Researcher: What surface does this minibinder cover on its target, a HIT-like protein?

Modeller: A patch made mostly of loops, with a short stretch of helix and a few strand residues. Every structure and binding change here is computed by a model, not measured.

Researcher: The target sequence is: MHNNTYDNNNVFARIIRGELNTQKIYEDENVLAFNDISPSAPVHILVVPKKIGYISFHDFLEKASSKEISIFFKTIQKIASLKELDKNGYRLVTNIGSDALQEIFHFHVHILAGKSLGPILT

The 88-residue starting binder is: GSSSGAGKPLSEEEKAENAEDLKEIMVDMFSEKNPKSKFSRDLLEEHGLTKEQAYKKILEVAAKTGITRRNLRGAARYLLIYAVEALQ

What do Thr65Glu in the binder's third helix and Tyr78Met in its fourth do together?

Modeller: They are predicted to impair binding relative to the start, our incumbent, meaning the best design so far. They add a negative charge and remove an aromatic ring, but neither binder can be placed reliably on the target, so contacts offer no explanation.

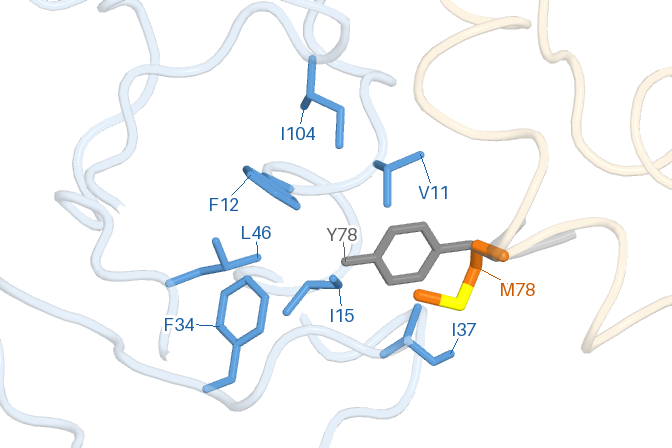
Tyr78Met near target Val11, Phe12 and Ile15, with the old side chain gray, the new one orange and target residues blue. Here and below, any dashes link polar atoms that lie close in one sampled model; a bond that most other predictions lack is treated as absent in the text.

Researcher: And Tyr78His alone?

Modeller: It underperforms the start in silico. Histidine offers a smaller, more polar ring, and the binding mode remains uncertain.

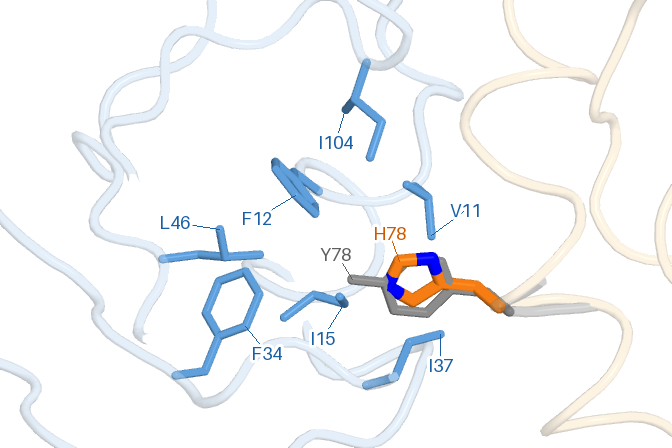
Tyr78His near target Val11, Phe12, Ile15 and Ile37.

Researcher: What about Ala6Gln, in the binder's opening loop?

Modeller: It is predicted to be neutral and is not kept. The longer, polar side chain only grazes target Glu19.

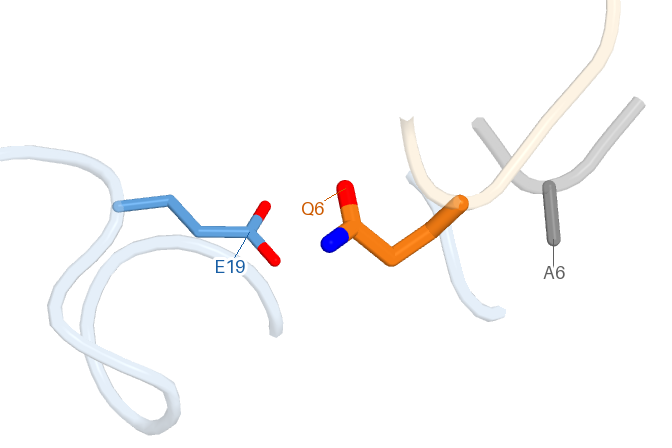
Ala6Gln beside target Glu19, with the old binder overlaid on the new pose.

Researcher: Arg70Ser with Ile81Pro, both in the fourth helix?

Modeller: Predicted binding is reduced. A positive charge goes and proline can strain a helix, but without a dependable complex I cannot blame either.

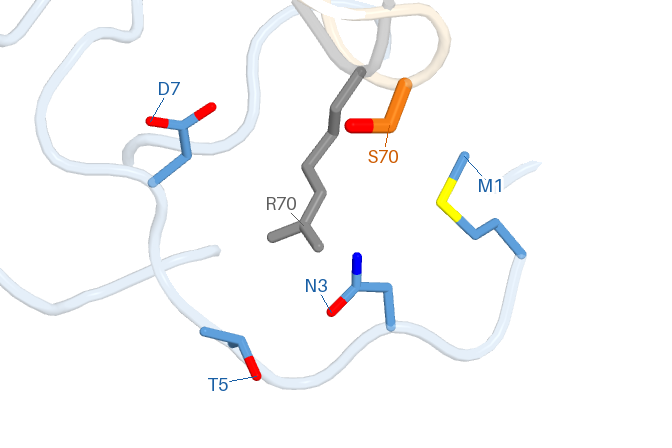
Arg70Ser near target Asn3, Thr5 and Asp7.

Researcher: Lys36Tyr, in the second helix?

Modeller: That is predicted to be deleterious. A flexible cation becomes a bulky neutral ring, again with no settled placement to interpret.

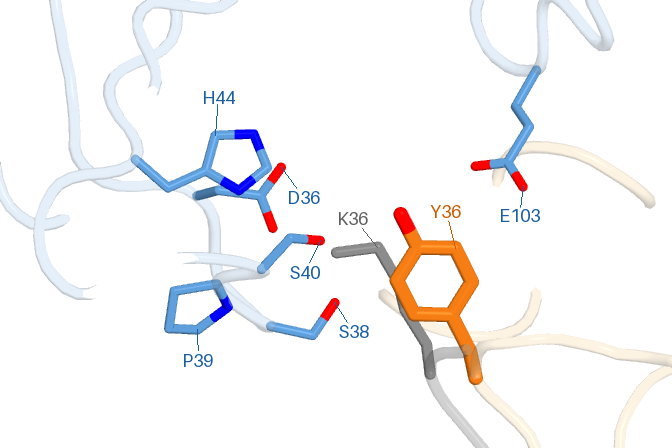
Lys36Tyr near target Asp36, Ser38 and His44.

Researcher: Asn71Phe with Tyr78Phe?

Modeller: Predicted affinity is lower than for the start. Both fourth-helix side chains lose their hydrogen-bonding groups, though the docking is too uncertain to say whether that matters.

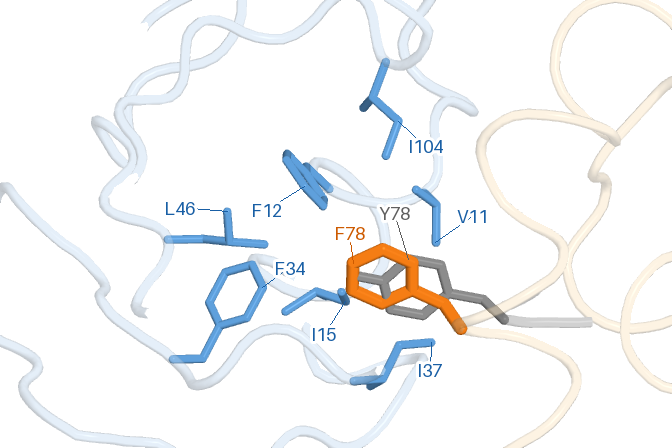
Tyr78Phe near target Val11, Phe12, Ile15 and Ile37.

Researcher: Arg77Leu with Tyr82Phe, on the same helix?

Modeller: Predicted binding is essentially unchanged, so the start remains the incumbent. Binder Leu77 rests against target Ile37 and binder Phe82 against target Leu20, but these hydrophobic pairings bring no clear advantage.

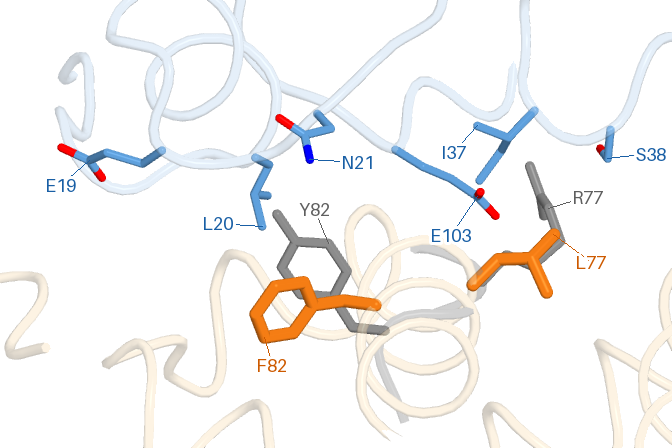
Tyr82Phe and Arg77Leu with target Leu20, Ile37 and their neighbours.

Researcher: Lys36Arg with Thr65Met?

Modeller: Predicted binding is greatly improved, and this design becomes the incumbent. Unlike the start, it has a well-defined placement. Binder Arg36 forms a salt bridge with target Asp36 and hydrogen bonds to target Ser38, including its backbone. Arginine's broad guanidinium group suits such a cluster of acceptors. Binder Met65 lies against target Arg14 and Leu20, while its backbone hydrogen bonds to that arginine. Both mutations look useful, but they arrive together and the credit cannot be divided.

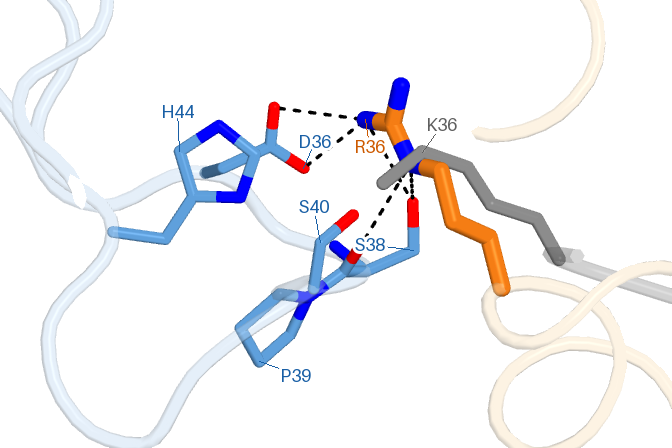
Lys36Arg with target Asp36, Ser38 and His44.

Researcher: On that background, what about Phe39Met, in the second helix, with Asn71Leu?

Modeller: The pair is predicted to be neutral and is not carried forward. Binder Met39 keeps the ring's contact with target Ile37 but not Ser38. Binder Leu71 gives up a hydrogen bond to target Asp7 and instead nestles against Asp7, Asn9 and Asn10. Elsewhere, binder Arg36 swaps a hydrogen bond to target Ser38 for packing, and binder Tyr82 leaves target Leu20. The gains and losses may cancel.

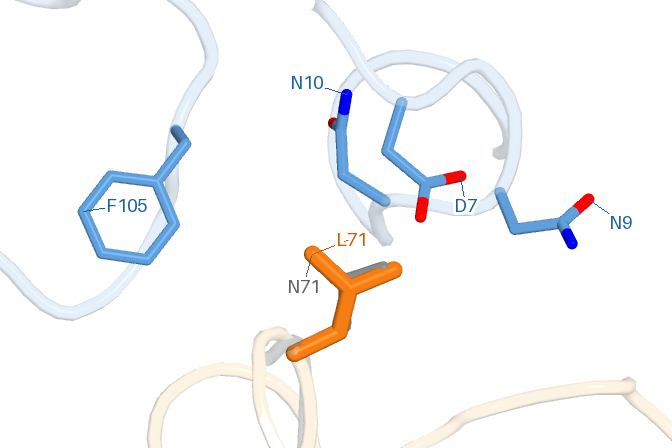
Asn71Leu with target Asp7, Asn9 and Asn10.

Researcher: Arg70Lys alone?

Modeller: It is predicted to impair binding. Lysine keeps the charge and the hydrogen bond to the backbone of target Thr5, but leans on target Asp7 instead of Asn3. That suggests arginine's reach and shape matter at this loop, beyond its charge.

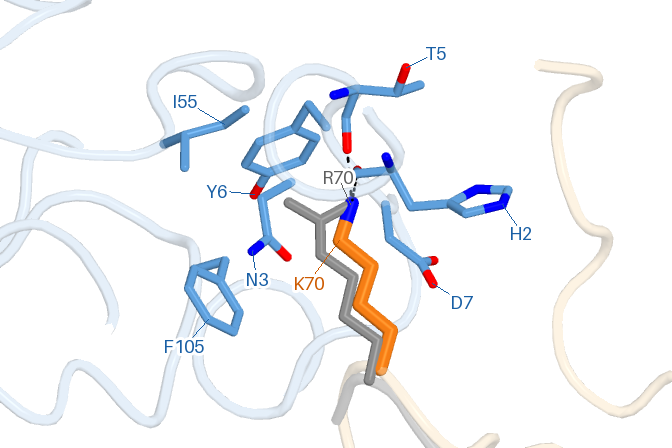
Arg70Lys with target Asn3, Thr5 and Asp7.

Researcher: Tyr78Ile?

Modeller: This design underperforms the incumbent in silico. Binder Tyr78 spans target Val11, Ile15 and Ile37. Isoleucine keeps Val11 and picks up Leu20, but loses Ile15 and Ile37. Being hydrophobic seems insufficient here, probably because a short, branched side chain cannot bridge the patch as tyrosine does.

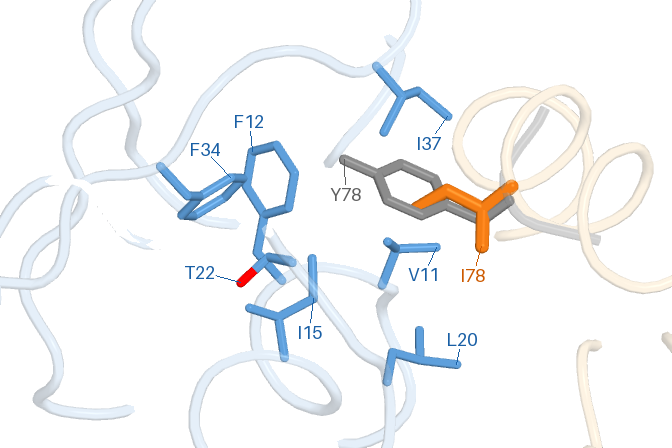
Tyr78Ile with target Val11, Ile15, Leu20 and Ile37.

Researcher: Arg36Lys with Asn71Ser?

Modeller: Predicted affinity is lower. Binder Lys36 merely rests against target Ser38, without arginine's salt bridge or hydrogen bonds. Binder Ser71 preserves the hydrogen bond to target Asp7 but loses contact with Asn10, while binder Tyr78 gains target Phe12. The lost arginine network is a plausible cause, though it is not isolated.

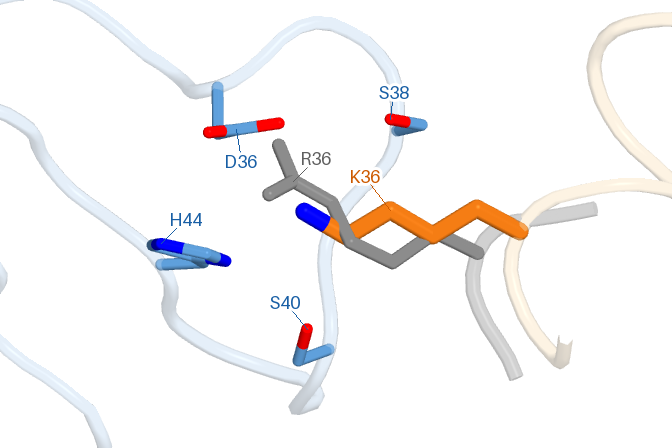
Arg36Lys with target Asp36 and Ser38.

Researcher: Arg73Thr with Tyr78Arg, both in the fourth helix?

Modeller: They are predicted to be strongly deleterious, and the binder no longer docks convincingly. In the incumbent, binder Arg73 lies against target Glu103 and Tyr78 covers the target's hydrophobic patch. Putting a charge on that patch is probably costly, and shortening residue 73 may add to the damage.

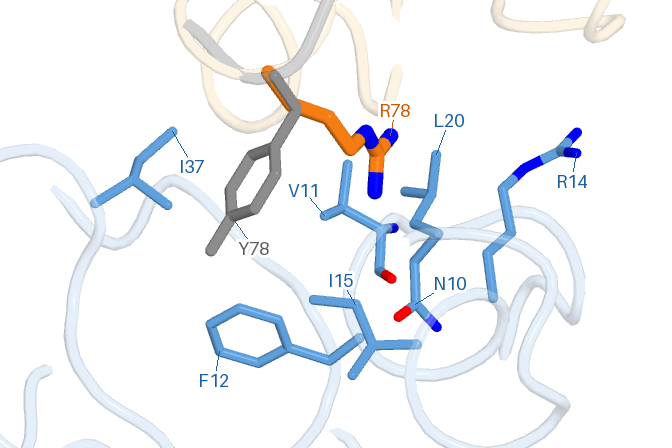
Tyr78Arg overlaid on the incumbent's pose, near target Val11, Ile15 and Ile37.

Researcher: Arg36Asp with Gly74Ile?

Modeller: Predicted binding is sharply reduced, with no trustworthy placement. The binder's new aspartate would face target Asp36, turning attraction into likely repulsion. Binder Gly74, in the fourth helix, just brushes target Val11, Glu103 and Ile104, so isoleucine may not have room. Either could be responsible.

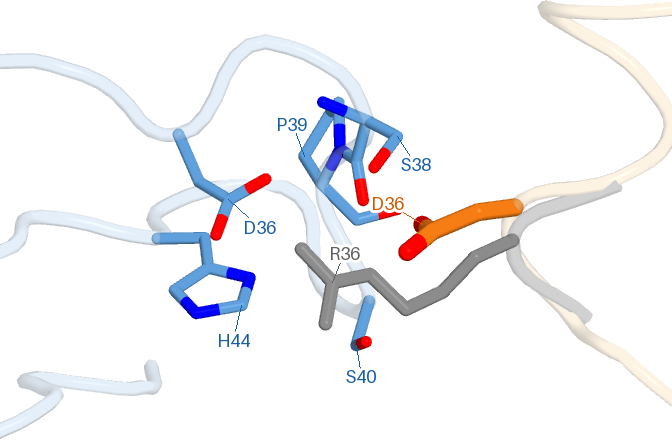
Arg36Asp overlaid on the incumbent's pose, near target Asp36 and Ser38.

Researcher: Tyr82Leu?

Modeller: It is predicted to improve binding and joins Arg36 and Met65 in a new incumbent. Leucine meets target Leu20 just as tyrosine does, while binder Met65 loses its contact there. A compact aliphatic side chain may fit that leucine better, but the contacts alone do not explain the gain.

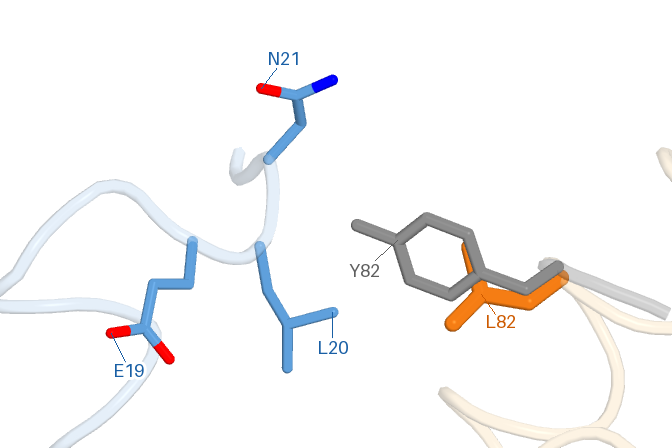
Tyr82Leu with target Glu19, Leu20 and Asn21.

Researcher: Arg36Lys together with Arg70Lys?

Modeller: That combination underperforms in silico. Binder Arg36's bonds to target Asp36 and Ser38 give way to glancing contacts. Binder Arg70 hydrogen bonds to the backbone of target Asn3 and Thr5 and lies against Asn3 and Phe105, whereas Lys70 only skims target Asp7. With charge preserved, the loss points to arginine's length and hydrogen-bonding geometry.

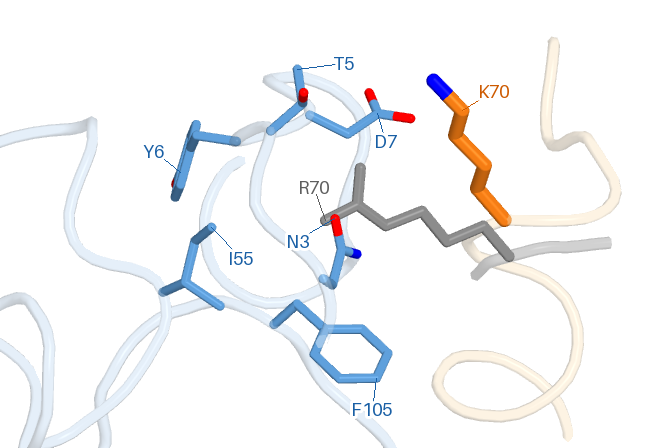
Arg70Lys with target Asn3, Thr5, Asp7 and Phe105.

Researcher: Phe39Tyr with Ile81Pro?

Modeller: Predicted affinity is higher, and both mutations enter the incumbent. Binder Tyr39 sits against target Ile37 and Ser38 as phenylalanine does, while Pro81 retains little of isoleucine's contact with Ile37. The gains appear elsewhere: binder Arg77 forms a salt bridge with target Glu103, binder Tyr78 reaches target Phe12, and binder Met65 regains target Leu20. The interface may settle differently, though neither mutation can be credited alone.

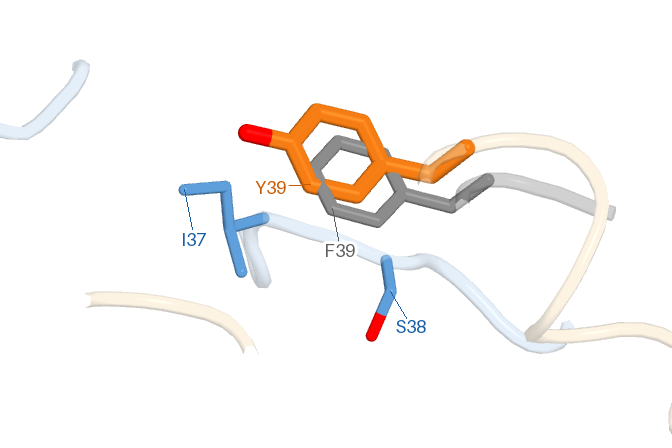
Phe39Tyr with target Ile37 and Ser38.

Researcher: Met65Gln with Arg73Tyr?

Modeller: These are predicted to impair binding severely. Binder Gln65 keeps the backbone hydrogen bond to target Arg14 but loses methionine's packing against Arg14 and Leu20. Binder Tyr73 still contacts target Glu103. The backbones of binder Gln65 and Gly66 gain hydrogen bonds to target Asn9, while binder Arg70 loses its bond to target Asn3. Lost nonpolar packing may be the cost, though the tyrosine could contribute.

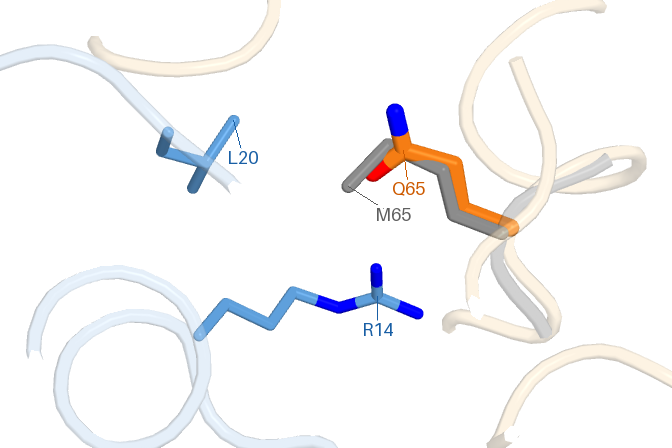
Met65Gln with target Arg14 and Leu20.

Researcher: Ala6Ser with Tyr78Arg?

Modeller: Predicted affinity is far lower, and the binding mode becomes uncertain. Binder Ala6 has no consistent target contact, whereas Tyr78 covers target Val11, Phe12, Ile15 and Ile37. Arginine on that nonpolar surface is the likelier cause, consistent with the other design carrying it.

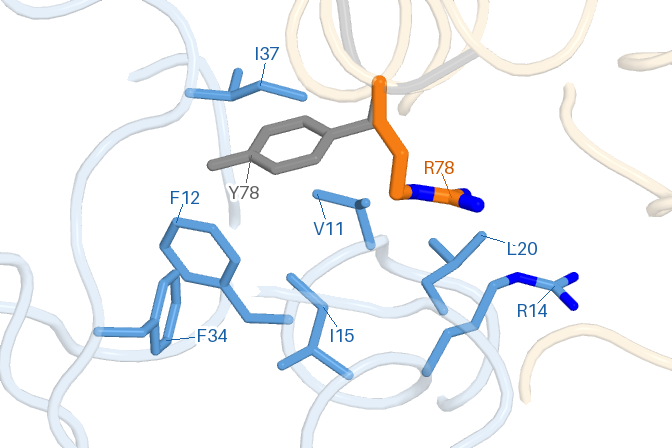
Tyr78Arg overlaid on the incumbent's pose, near target Val11, Phe12, Ile15 and Ile37.

Researcher: Which design ranks highest overall?

Modeller: The one carrying Lys36Arg, Phe39Tyr, Thr65Met, Ile81Pro and Tyr82Leu. It far outperforms the start in silico and has a confidently predicted interface.

Its sequence is: GSSSGAGKPLSEEEKAENAEDLKEIMVDMFSEKNPRSKYSRDLLEEHGLTKEQAYKKILEVAAKMGITRRNLRGAARYLLPLAVEALQ

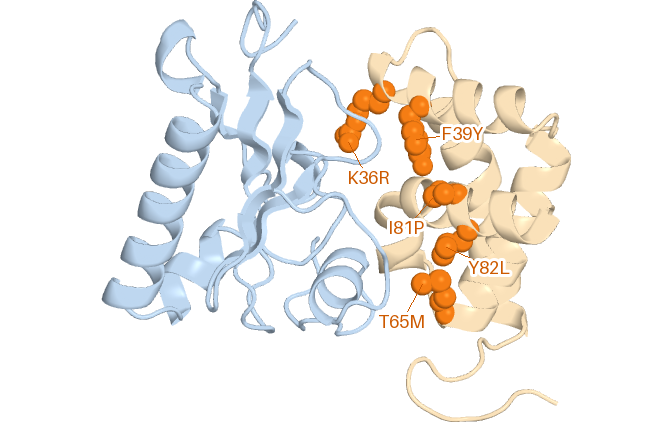
The final complex, with the target pale blue, the binder pale orange and side chains that differ from the start as orange spheres.

Researcher: So what does this target want from a binder?

Modeller: The predictions favor a hydrophobic centre with polar anchors around it. At the centre, binder Tyr78 covers target Val11, Phe12, Ile15 and Ile37, and every design replacing it ranks lower. Nearby, they favor nonpolar binder residues, Met65 against target Arg14 and Leu20, and Leu82 over tyrosine. Binder Tyr39 covers target Ile37 and Ser38, although a design with methionine there is predicted to be neutral.

Around that centre, the favored anchors are binder Arg36, engaging target Asp36 and Ser38, and binder Arg70, holding the backbone of target Asn3 and Thr5. Binder Asn71 hydrogen bonds to target Asp7, and binder Arg73 and Arg77 meet target Glu103, though none of these three is varied alone.

The predictions argue against treating lysine as a substitute for either anchoring arginine, and against shrinking or charging binder position 78. On the weaker evidence of paired mutations, they also disfavor an acid at 36, a polar side chain at 65 and bulk at 74.